The target is the transcription and mRNA export factor ENY2.

Target sequence: MSREQNNTIRNSINAKLIETGERERLREALQLKLVECGWTKEVTAHCQEIVKKRGFENISIDELVAELVPKSRALVPNQVKKELLESIRLFLAKQNNL

Starting nanobody, numbered sequentially along the chain: QVQLQESGGGLVQAGGSLRLSCAASGNVFDILISGWYRQAPGKERELVAGITSDSLTNYADSVKGRFTISRDNAKNTVYLQMNSLKPEDTAVYYCAVLVLFDDVGDLLTVYWGQGTQVTVSS

The two are predicted to dock like this:
């Protein structure tokens, strides 16, 4: 499978997710799962910790994001990642009659 | 897509007051940081006031005691109450928000408003 064939498949998948409204549904489901597992509270606490340590006067919003994003992405539970990927696979199976 | 709508700018006499509003629309789950920035002609954009989701506030030294930042979570709106305005406060005021989730699936995205002009005459 060539790199060009993989990019074409990815673009087709993304287009189907957008056109069917499935991307919005998956986003809402992800938000709910992340709230339920406590991720939002952990990220909020991490944000407050950075602001307390650096002082709000001493960090721009862009610098805050640069520090916050890597840790916050690492905090996403593997189970939530697996559930999202499974939802995408099930959607694609319905669209492609696998 | 998240969009910010700023309002409340205008022309005001020195010593007067204005209240700026910044309403976030779209499918916004949580706003972690809201801030007001300003840019006067020929100057760099500077932080005026910031507020975290747990209501920790901060102000530039030049506006402390005169400006108050606040938020209304039910409306996804952040406000800047500006009292005792001075000609030096003349600038374009921008709101910015750090959003936990946006409508395209990105996490921790910064959005900026288009800006609202505040002009303080003597």
């Amino acid at each position: 499978m060539s790199r060009e064939q993989n990019n074409t498949i990815r673009n087709s998948i993304n287009a189907k997710l957008i056109e069917t409204g499935e991307r919005e549904r998956l986003r809402e489901a992800l938000q709910l799962k992340l709230v339920e597992c406590g991720w939002t509270k952990e990220v909020t606490a991490h944000c407050q910790e950075i602001v307390k340590k650096r002082g709000f006067e001493n960090i721009s919003i862009d610098e805050l994001v640069a520090e916050l994003v890597p840790k916050s992405r690492a905090l996403v539970p593997n189970q939530v990642k697996k559930e999202l990927l499974e939802s995408i696979r099930l959607f694609l199976a319905k669209q492609n009659n696998l | 897509q998240v969009q910010l709508q700023e309002s409340g700018g205008g022309l005001v006499q020195a010593g007067g007051s204005l209240r700026l509003s910044c309403a976030a629309s779209g499918n916004v789950f949580d706003i972690l940081i809201s801030g007001w920035y300003r840019q006067a002609p020929g100057k760099e954009r500077e932080l005026v006031a910031g507020i975290t989701s747990d209501s920790l506030t901060n102000y530039a030294d030049s506006v402390k005691g005169r400006f108050t930042i606040s938020r209304d979570n039910a409306k996804n709106t952040v406000y800047l109450q500006m009292n005792s305005l001075k000609p030096e406060d003349t600038a374009v005021y921008y709101c910015a928000v750090l959003v936990l989730f946006d409508d395209v699936g990105d996490l921790l995205t910064v959005y900026w408003g288009q800006g609202t002009q505040v002009t303080v005459s003597s």

All structures and outcomes here are computed predictions, and real binding may differ.

The first mutant is Asp54Tyr + Leu108Val. Binder Asp54, in CDR2, hydrogen-bonds to target Gln48, while Leu108, in CDR3, rests on target Leu68 and Val69. Summed up briefly, the prediction is far better. Tyr54 lies against target Thr44 and Gln48, Val108 adds target Val65, and binder Leu98 gains target Leu64 and Leu68. The shorter valine may let CDR3 settle onto this hydrophobic helix face, though neither edit is tested alone. This becomes the current lead.

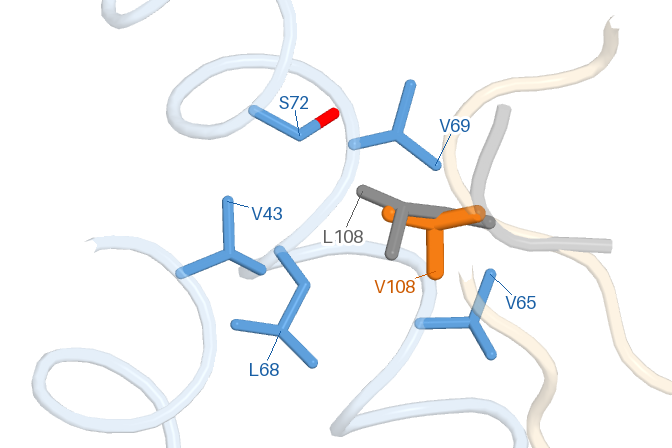
Leu108Val near target Val65, Leu68 and Val69, with the old side chain gray, the new one orange and target residues blue. The close-ups each come from a single predicted structure, whose polar contacts are dashed; the text goes by what most predictions agree on, which may be fewer bonds.

Leu100Phe + Leu107Tyr changes CDR3, where Leu100 touches target Trp39 and Val43, and Leu107 touches target Trp39, Ser72 and Arg73. Should these edits be made, recognition of the target is expected to deteriorate sharply. Both rings find additional partners, but binder Val108 loses target Leu68. Their combined bulk around target Trp39 may displace the loop.

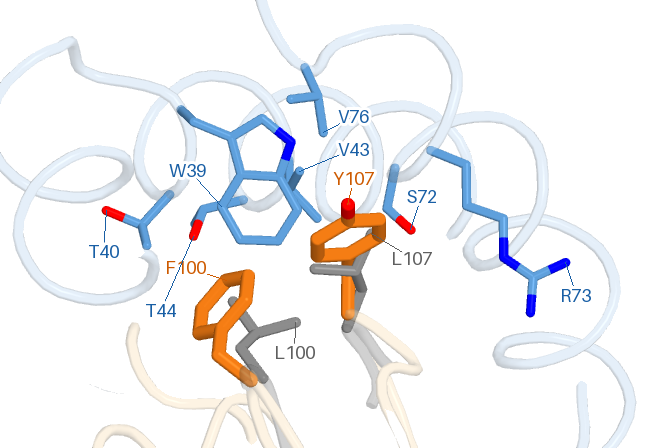
Leu100Phe + Leu107Tyr among target Trp39, Thr40, Val43, Arg73 and Val76.

In Tyr54Asp + Gly105Asp, the outgoing tyrosine contacts target Thr44 and Gln48, and the CDR3 glycine grazes target Arg27. After these edits, the binder shows a large predicted loss in affinity relative to the current lead. Asp54 keeps only target Gln48, while binder Asp105 and Asp103 form salt bridges with target Arg23. These may not repay the loss of glycine's flexibility or tyrosine's packing.

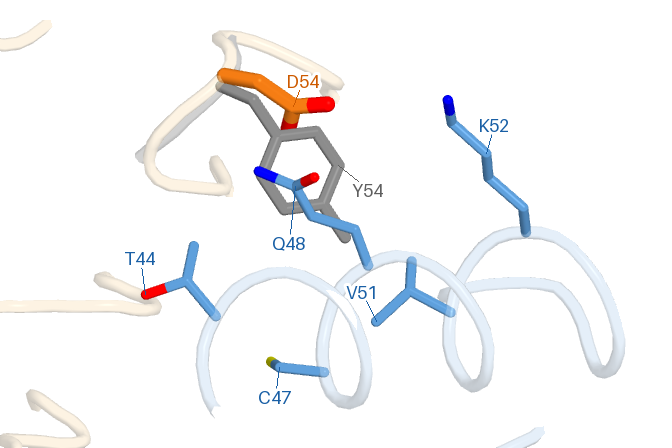
Tyr54Asp beside target Thr44, Gln48 and Lys52.

Tyr54Asp + Val104Leu pairs the same reversion with an edit at CDR3 Val104, whose backbone hydrogen-bonds to target Arg23. Carrying both, the modelled complex appears about as stable as the current lead, which stays. Asp54 regains its hydrogen bond to target Gln48, and Leu104 has no consistent partner. Tyr54 therefore seems dispensable here, unless the leucine offsets its loss.

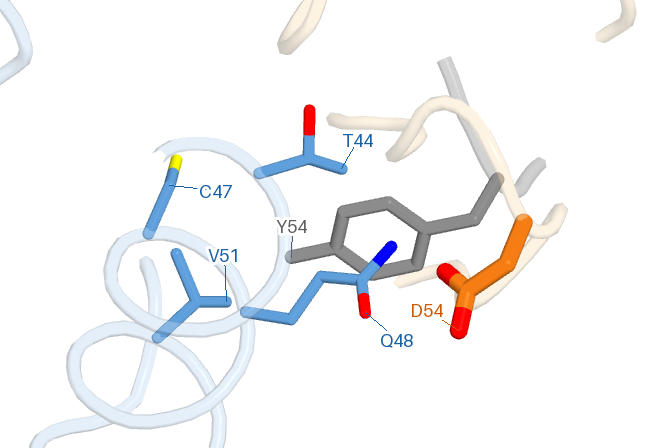
Tyr54Asp with target Thr44, Cys47, Gln48 and Val51.

Phe101Gln replaces a CDR3 ring that lies across target Arg27, Leu30, Gln31 and Leu34. With this edit on the binder, predicted binding is far down versus the current lead. Gln101 holds no lasting contact, and binder Leu107 loses target Ser72 and Arg73. A flexible, polar amide is probably a poor substitute for a broad nonpolar face against the target's leucines.

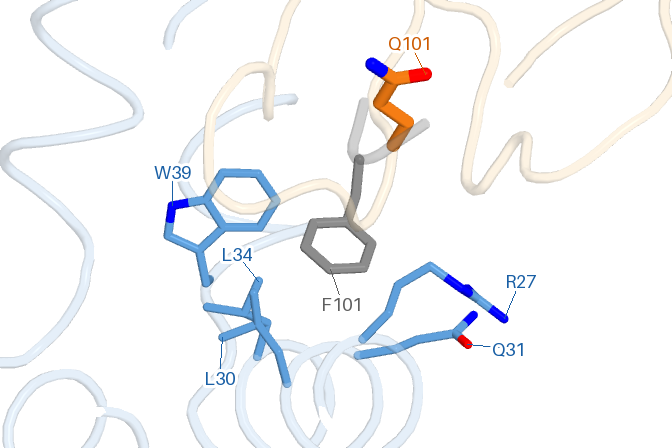
Phe101Gln facing target Arg27, Leu30, Gln31 and Leu34.

Val110Ala trims a CDR3 residue that sits against target Ile61 and Val65. In this binder, the edit boosts predicted binding. Ala110 only brushes the target, but binder Ala96 now meets target Ile61, and framework Trp112 hydrogen-bonds to target Asp62. Less bulk plausibly lets these neighbours approach, although binder Tyr37 loses target Ile61. The edit joins the current lead.

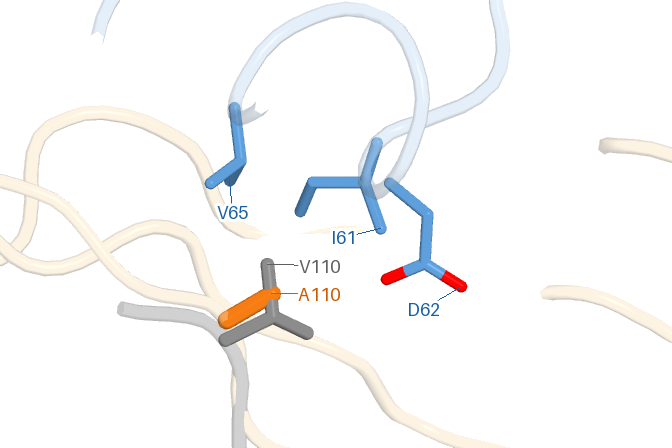
Val110Ala next to target Ile61, Asp62 and Val65.

Ile33Leu alters a CDR1 residue touching target Cys47, Phe56 and Ile61. In a word, the prediction is worse. Leu33 keeps target Phe56 but trades the other partners for target Leu64. Since the two side chains are similar in size and hydrophobicity, the position of the branch probably matters.

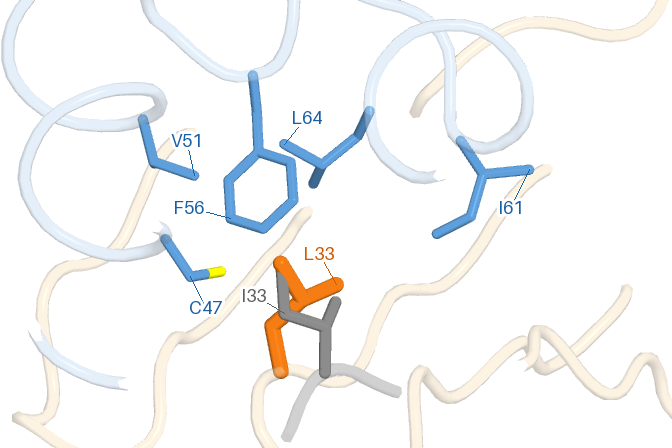
Ile33Leu amid target Cys47, Phe56, Ile61 and Leu64.

Leu98Phe edits a CDR3 residue nestled among target Ile61, Leu64, Val65 and Leu68. Should it be made, recognition is predicted to deteriorate greatly. The mutant cannot be placed reliably on the target, so there are no new contacts to interpret. A rigid ring may simply not fit the space that leucine fills.

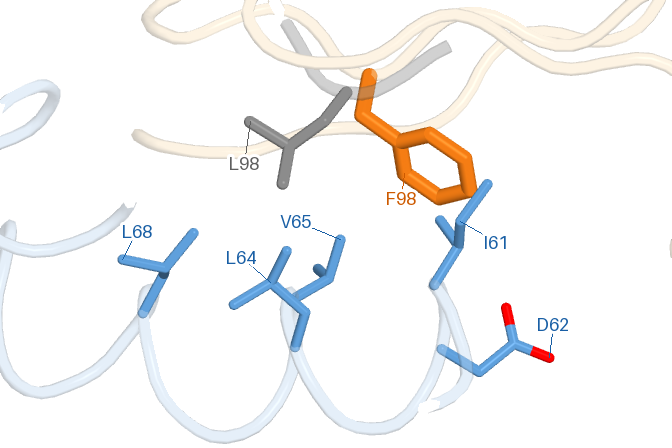
Leu98Phe with target Ile61, Leu64, Val65 and Leu68.

Next is Phe29Ile + Val104Leu. Phe29, in CDR1, touches only target Gln31, and the Val104 backbone bonds to target Arg23. After these edits, the binder shows a computed gain in affinity over the current lead. Ile29 reaches target Gln31, Leu34, Val35, Trp39 and Thr40, binder Asn27 hydrogen-bonds to target Gln31, and Leu104 retains the backbone bond. The contacts suggest that isoleucine fits this largely nonpolar patch better, though its effect is not isolated. Both edits are carried forward.

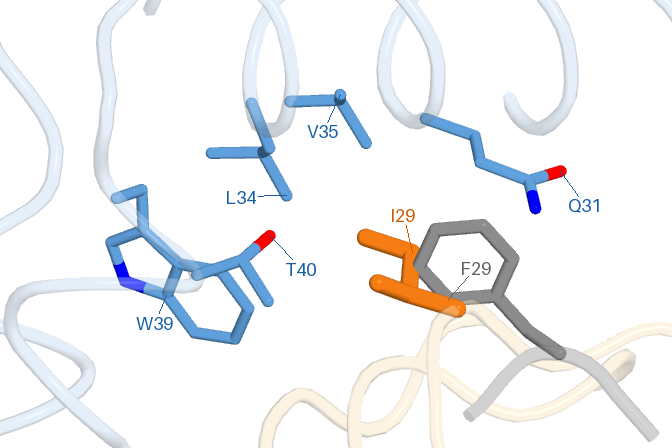
Phe29Ile against target Gln31, Leu34, Val35, Trp39 and Thr40.

Ile33Leu + Tyr54Asp starts with Ile33 now on target Cys47 and Leu64, and Tyr54 on target Gln48. Carrying the pair, the modelled complex appears less stable than the current lead. Leu33 shifts to target Phe56 and Ile61, Asp54 forms a salt bridge with target Lys52, and binder Ile29 loses target Trp39. As with Ile33Leu alone, a less well seated CDR1 could be responsible.

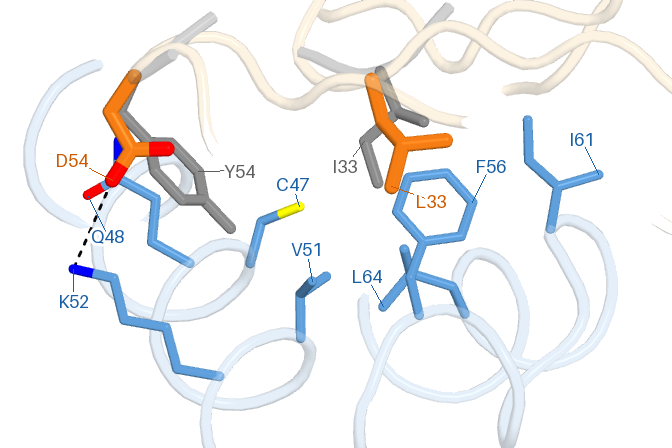
Ile33Leu + Tyr54Asp near target Cys47, Gln48, Lys52, Phe56 and Leu64.

Ile33Leu + Leu107Pro again edits the isoleucine on target Cys47 and Leu64, along with the leucine on target Trp39, Ser72 and Arg73. With both on the binder, computed binding is steeply down versus the current lead. Leu33 touches only target Phe56, and Pro107 exchanges target Arg73 for Val69. Proline's constrained backbone may compound the cost already seen at position 33.

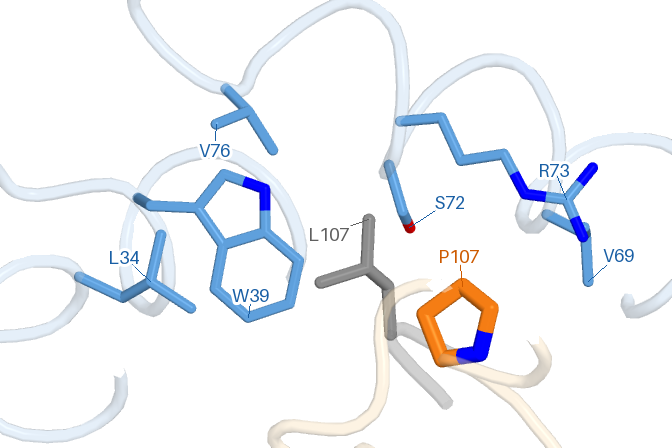
Leu107Pro beside target Trp39, Val69, Ser72 and Arg73.

In Thr52Leu + Phe101Arg, the CDR2 threonine starts against target Phe56, and the phenylalanine spans target Arg27, Leu30, Gln31 and Leu34. In this binder, the pair greatly reduces predicted binding. Leu52 adds target Gln48 and Val51, but Arg101 finds no stable partner. Losing the ring is the likelier cause, given Phe101Gln, and a positive charge near target Arg27 may add to it.

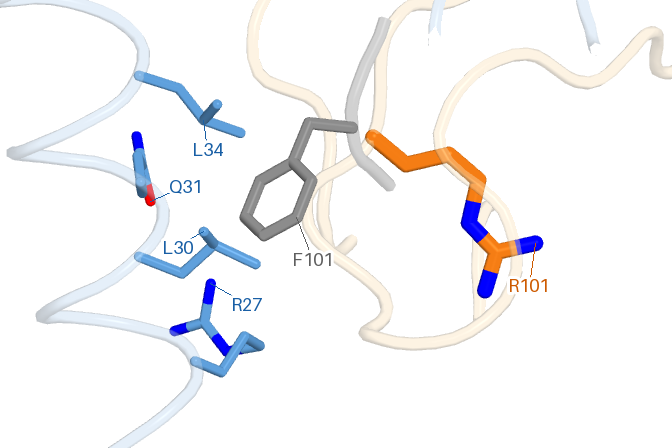
Phe101Arg opposite target Arg27, Leu30, Gln31 and Leu34.

Phe101Gln is now tried on the current lead, where the ring covers the same stretch of target helix. The one-word summary of the prediction is worse. Gln101 again fails to engage, and binder Ile29 loses target Val35 and Trp39. Binder Asp102 and Leu104 take over part of the vacated surface, apparently without replacing what the ring provides.

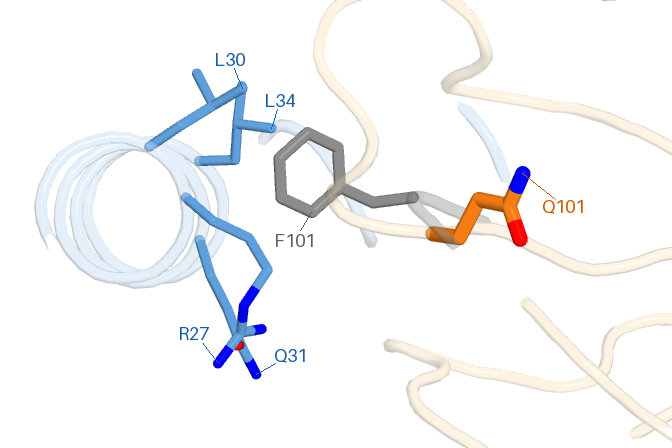
Phe101Gln alongside target Arg27, Leu30, Gln31 and Leu34.

Gly105Leu adds a side chain where the binder only skims target Arg27. Should it be made, recognition is expected to deteriorate severely. Leu105 makes just glancing contact with target Arg23 and Arg73, while binder Ile29 loses target Val35 and Trp39. Together with the mutant containing Asp105, this suggests that the loop needs glycine's small size or backbone freedom.

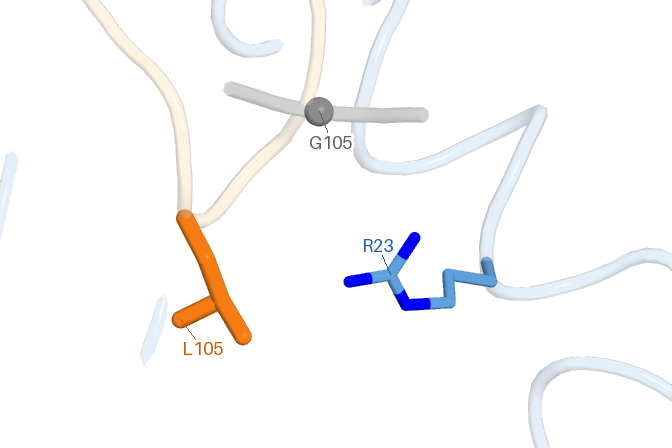
Gly105Leu near target Arg23, with the old binder laid onto the new pose.

Asp30Lys reverses the charge of a CDR1 residue with no regular target contact. After this edit, the binder shows roughly the same predicted affinity as the current lead. Lys30 leans on target Thr40 and hydrogen-bonds to target Thr44. Such polar contacts may do little more than replace water, and the edit is not kept.

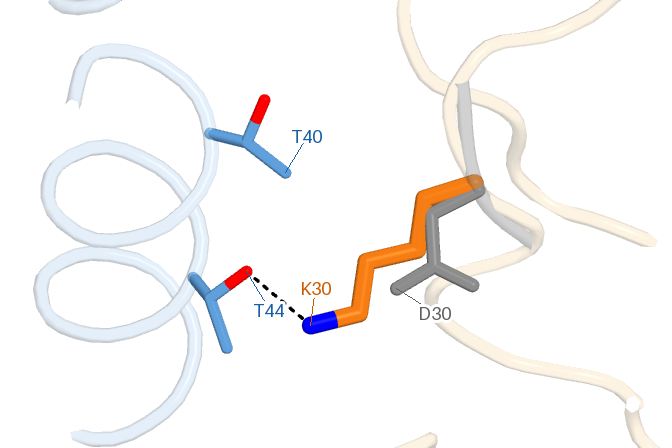
Asp30Lys by target Thr40 and Thr44.

Ile33Tyr puts a ring where isoleucine meets target Cys47 and Leu64. Carrying it, the modelled complex appears far less stable than the current lead. Tyr33 contacts target Phe56 and Ile61 instead, and binder Asn27 loses its hydrogen bond to target Gln31. Every replacement at position 33 gives up target Cys47, which points to a site shaped for isoleucine.

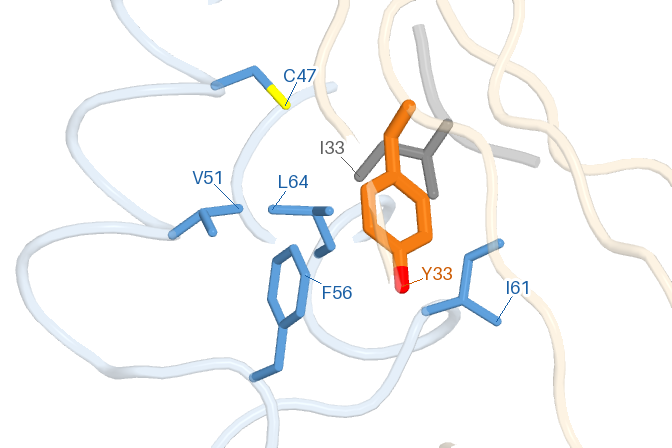
Ile33Tyr among target Cys47, Val51, Phe56, Ile61 and Leu64.

Tyr54Asp + Asp102Ala removes the ring on target Gln48 and a CDR3 carboxylate at the fringe of target Arg27. With these on the binder, predicted binding is down versus the current lead. Asp54 pairs with target Lys52, Ala102 has no persistent contact, and binder Ile29 loses target Trp39. Lost packing or weaker attraction to the arginine could contribute, and the edits cannot be separated.

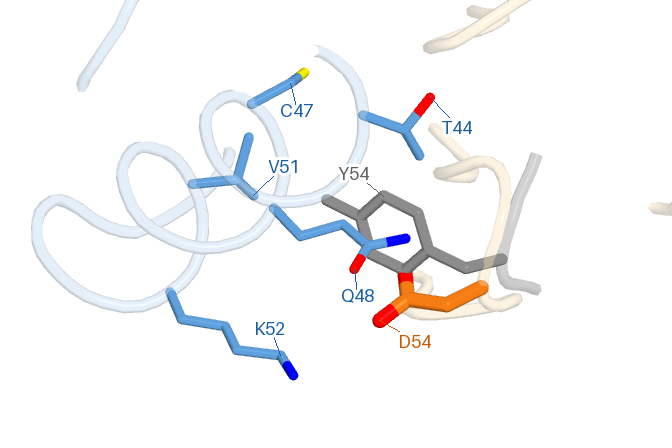
Tyr54Asp facing target Thr44, Gln48, Val51 and Lys52.

Asn58Trp enlarges a CDR2 residue that touches target Phe56 and hydrogen-bonds to target Glu57. In this binder, the edit leaves predicted binding essentially unaltered. Trp58 preserves both interactions and also lies against the glutamate. The position seems to accept bulk without rewarding it, so the current lead stands.

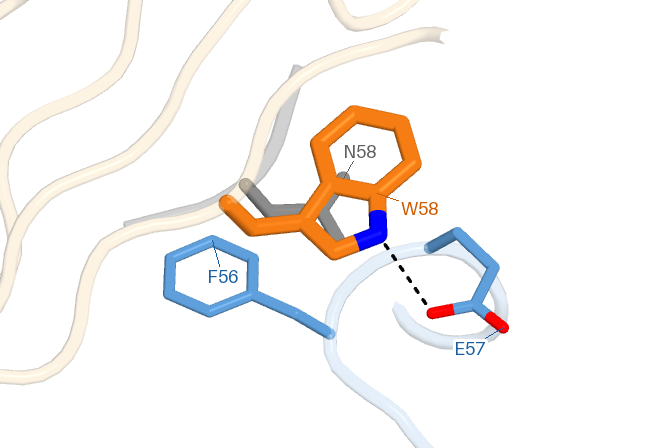
Asn58Trp with target Phe56 and Glu57.

Val28Ile lengthens a CDR1 residue in faint contact with target Gln31. In a word, the prediction is neutral. Ile28 hydrogen-bonds to that glutamine through its backbone, so the extra carbon probably contributes little. The edit is not kept.

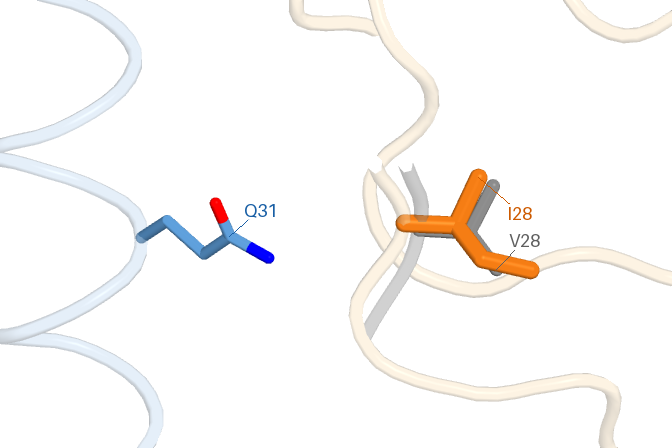
Val28Ile next to target Gln31.

The best design overall carries Phe29Ile + Asp54Tyr + Val104Leu + Leu108Val + Val110Ala. It is predicted to bind far better than the starting nanobody, with a confidently modelled interface.

Final sequence: QVQLQESGGGLVQAGGSLRLSCAASGNVIDILISGWYRQAPGKERELVAGITSYSLTNYADSVKGRFTISRDNAKNTVYLQMNSLKPEDTAVYYCAVLVLFDDLGDLVTAYWGQGTQVTVSS

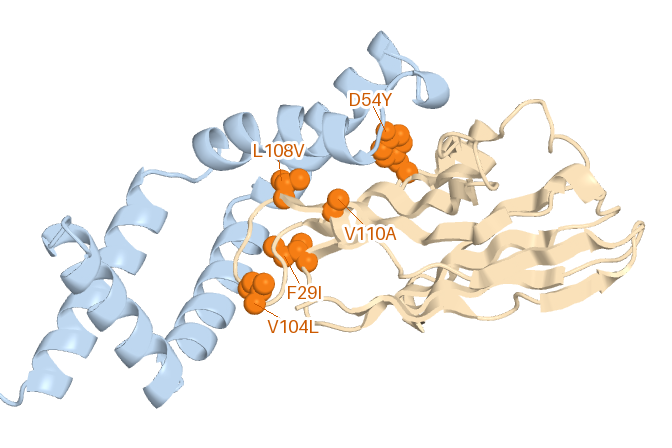
The whole final complex, with the target pale blue, the binder pale orange and side chains that differ from the start as orange spheres.

Against ENY2, the predictions favor closely fitted hydrophobic side chains laid along the target's helices. In CDR3, they favor the Phe101 ring over target Leu30 and Leu34, leucines at 100 and 107 around target Trp39, and Leu98 among target Ile61, Leu64, Val65 and Leu68. Nearby, small binder residues do well: alanine at 110 and probably valine at 108. In CDR1, they favor isoleucine at 33 against target Cys47 and Leu64, and probably at 29 against target Val35 and Trp39. Binder positions 28, 30 and 58 tolerate the replacements tried, while the separate value of Tyr54 and Leu104 remains uncertain.

The predictions disfavor polar or charged residues at binder position 101, rings at 33 or 98 or at 100 and 107 together, and even leucine at 33. They also argue against replacing Gly105 and, less certainly, against proline at 107. New salt bridges to target Arg23 or Lys52 appear only in mutants predicted to be weaker, so they seem a poor trade for a snug nonpolar fit.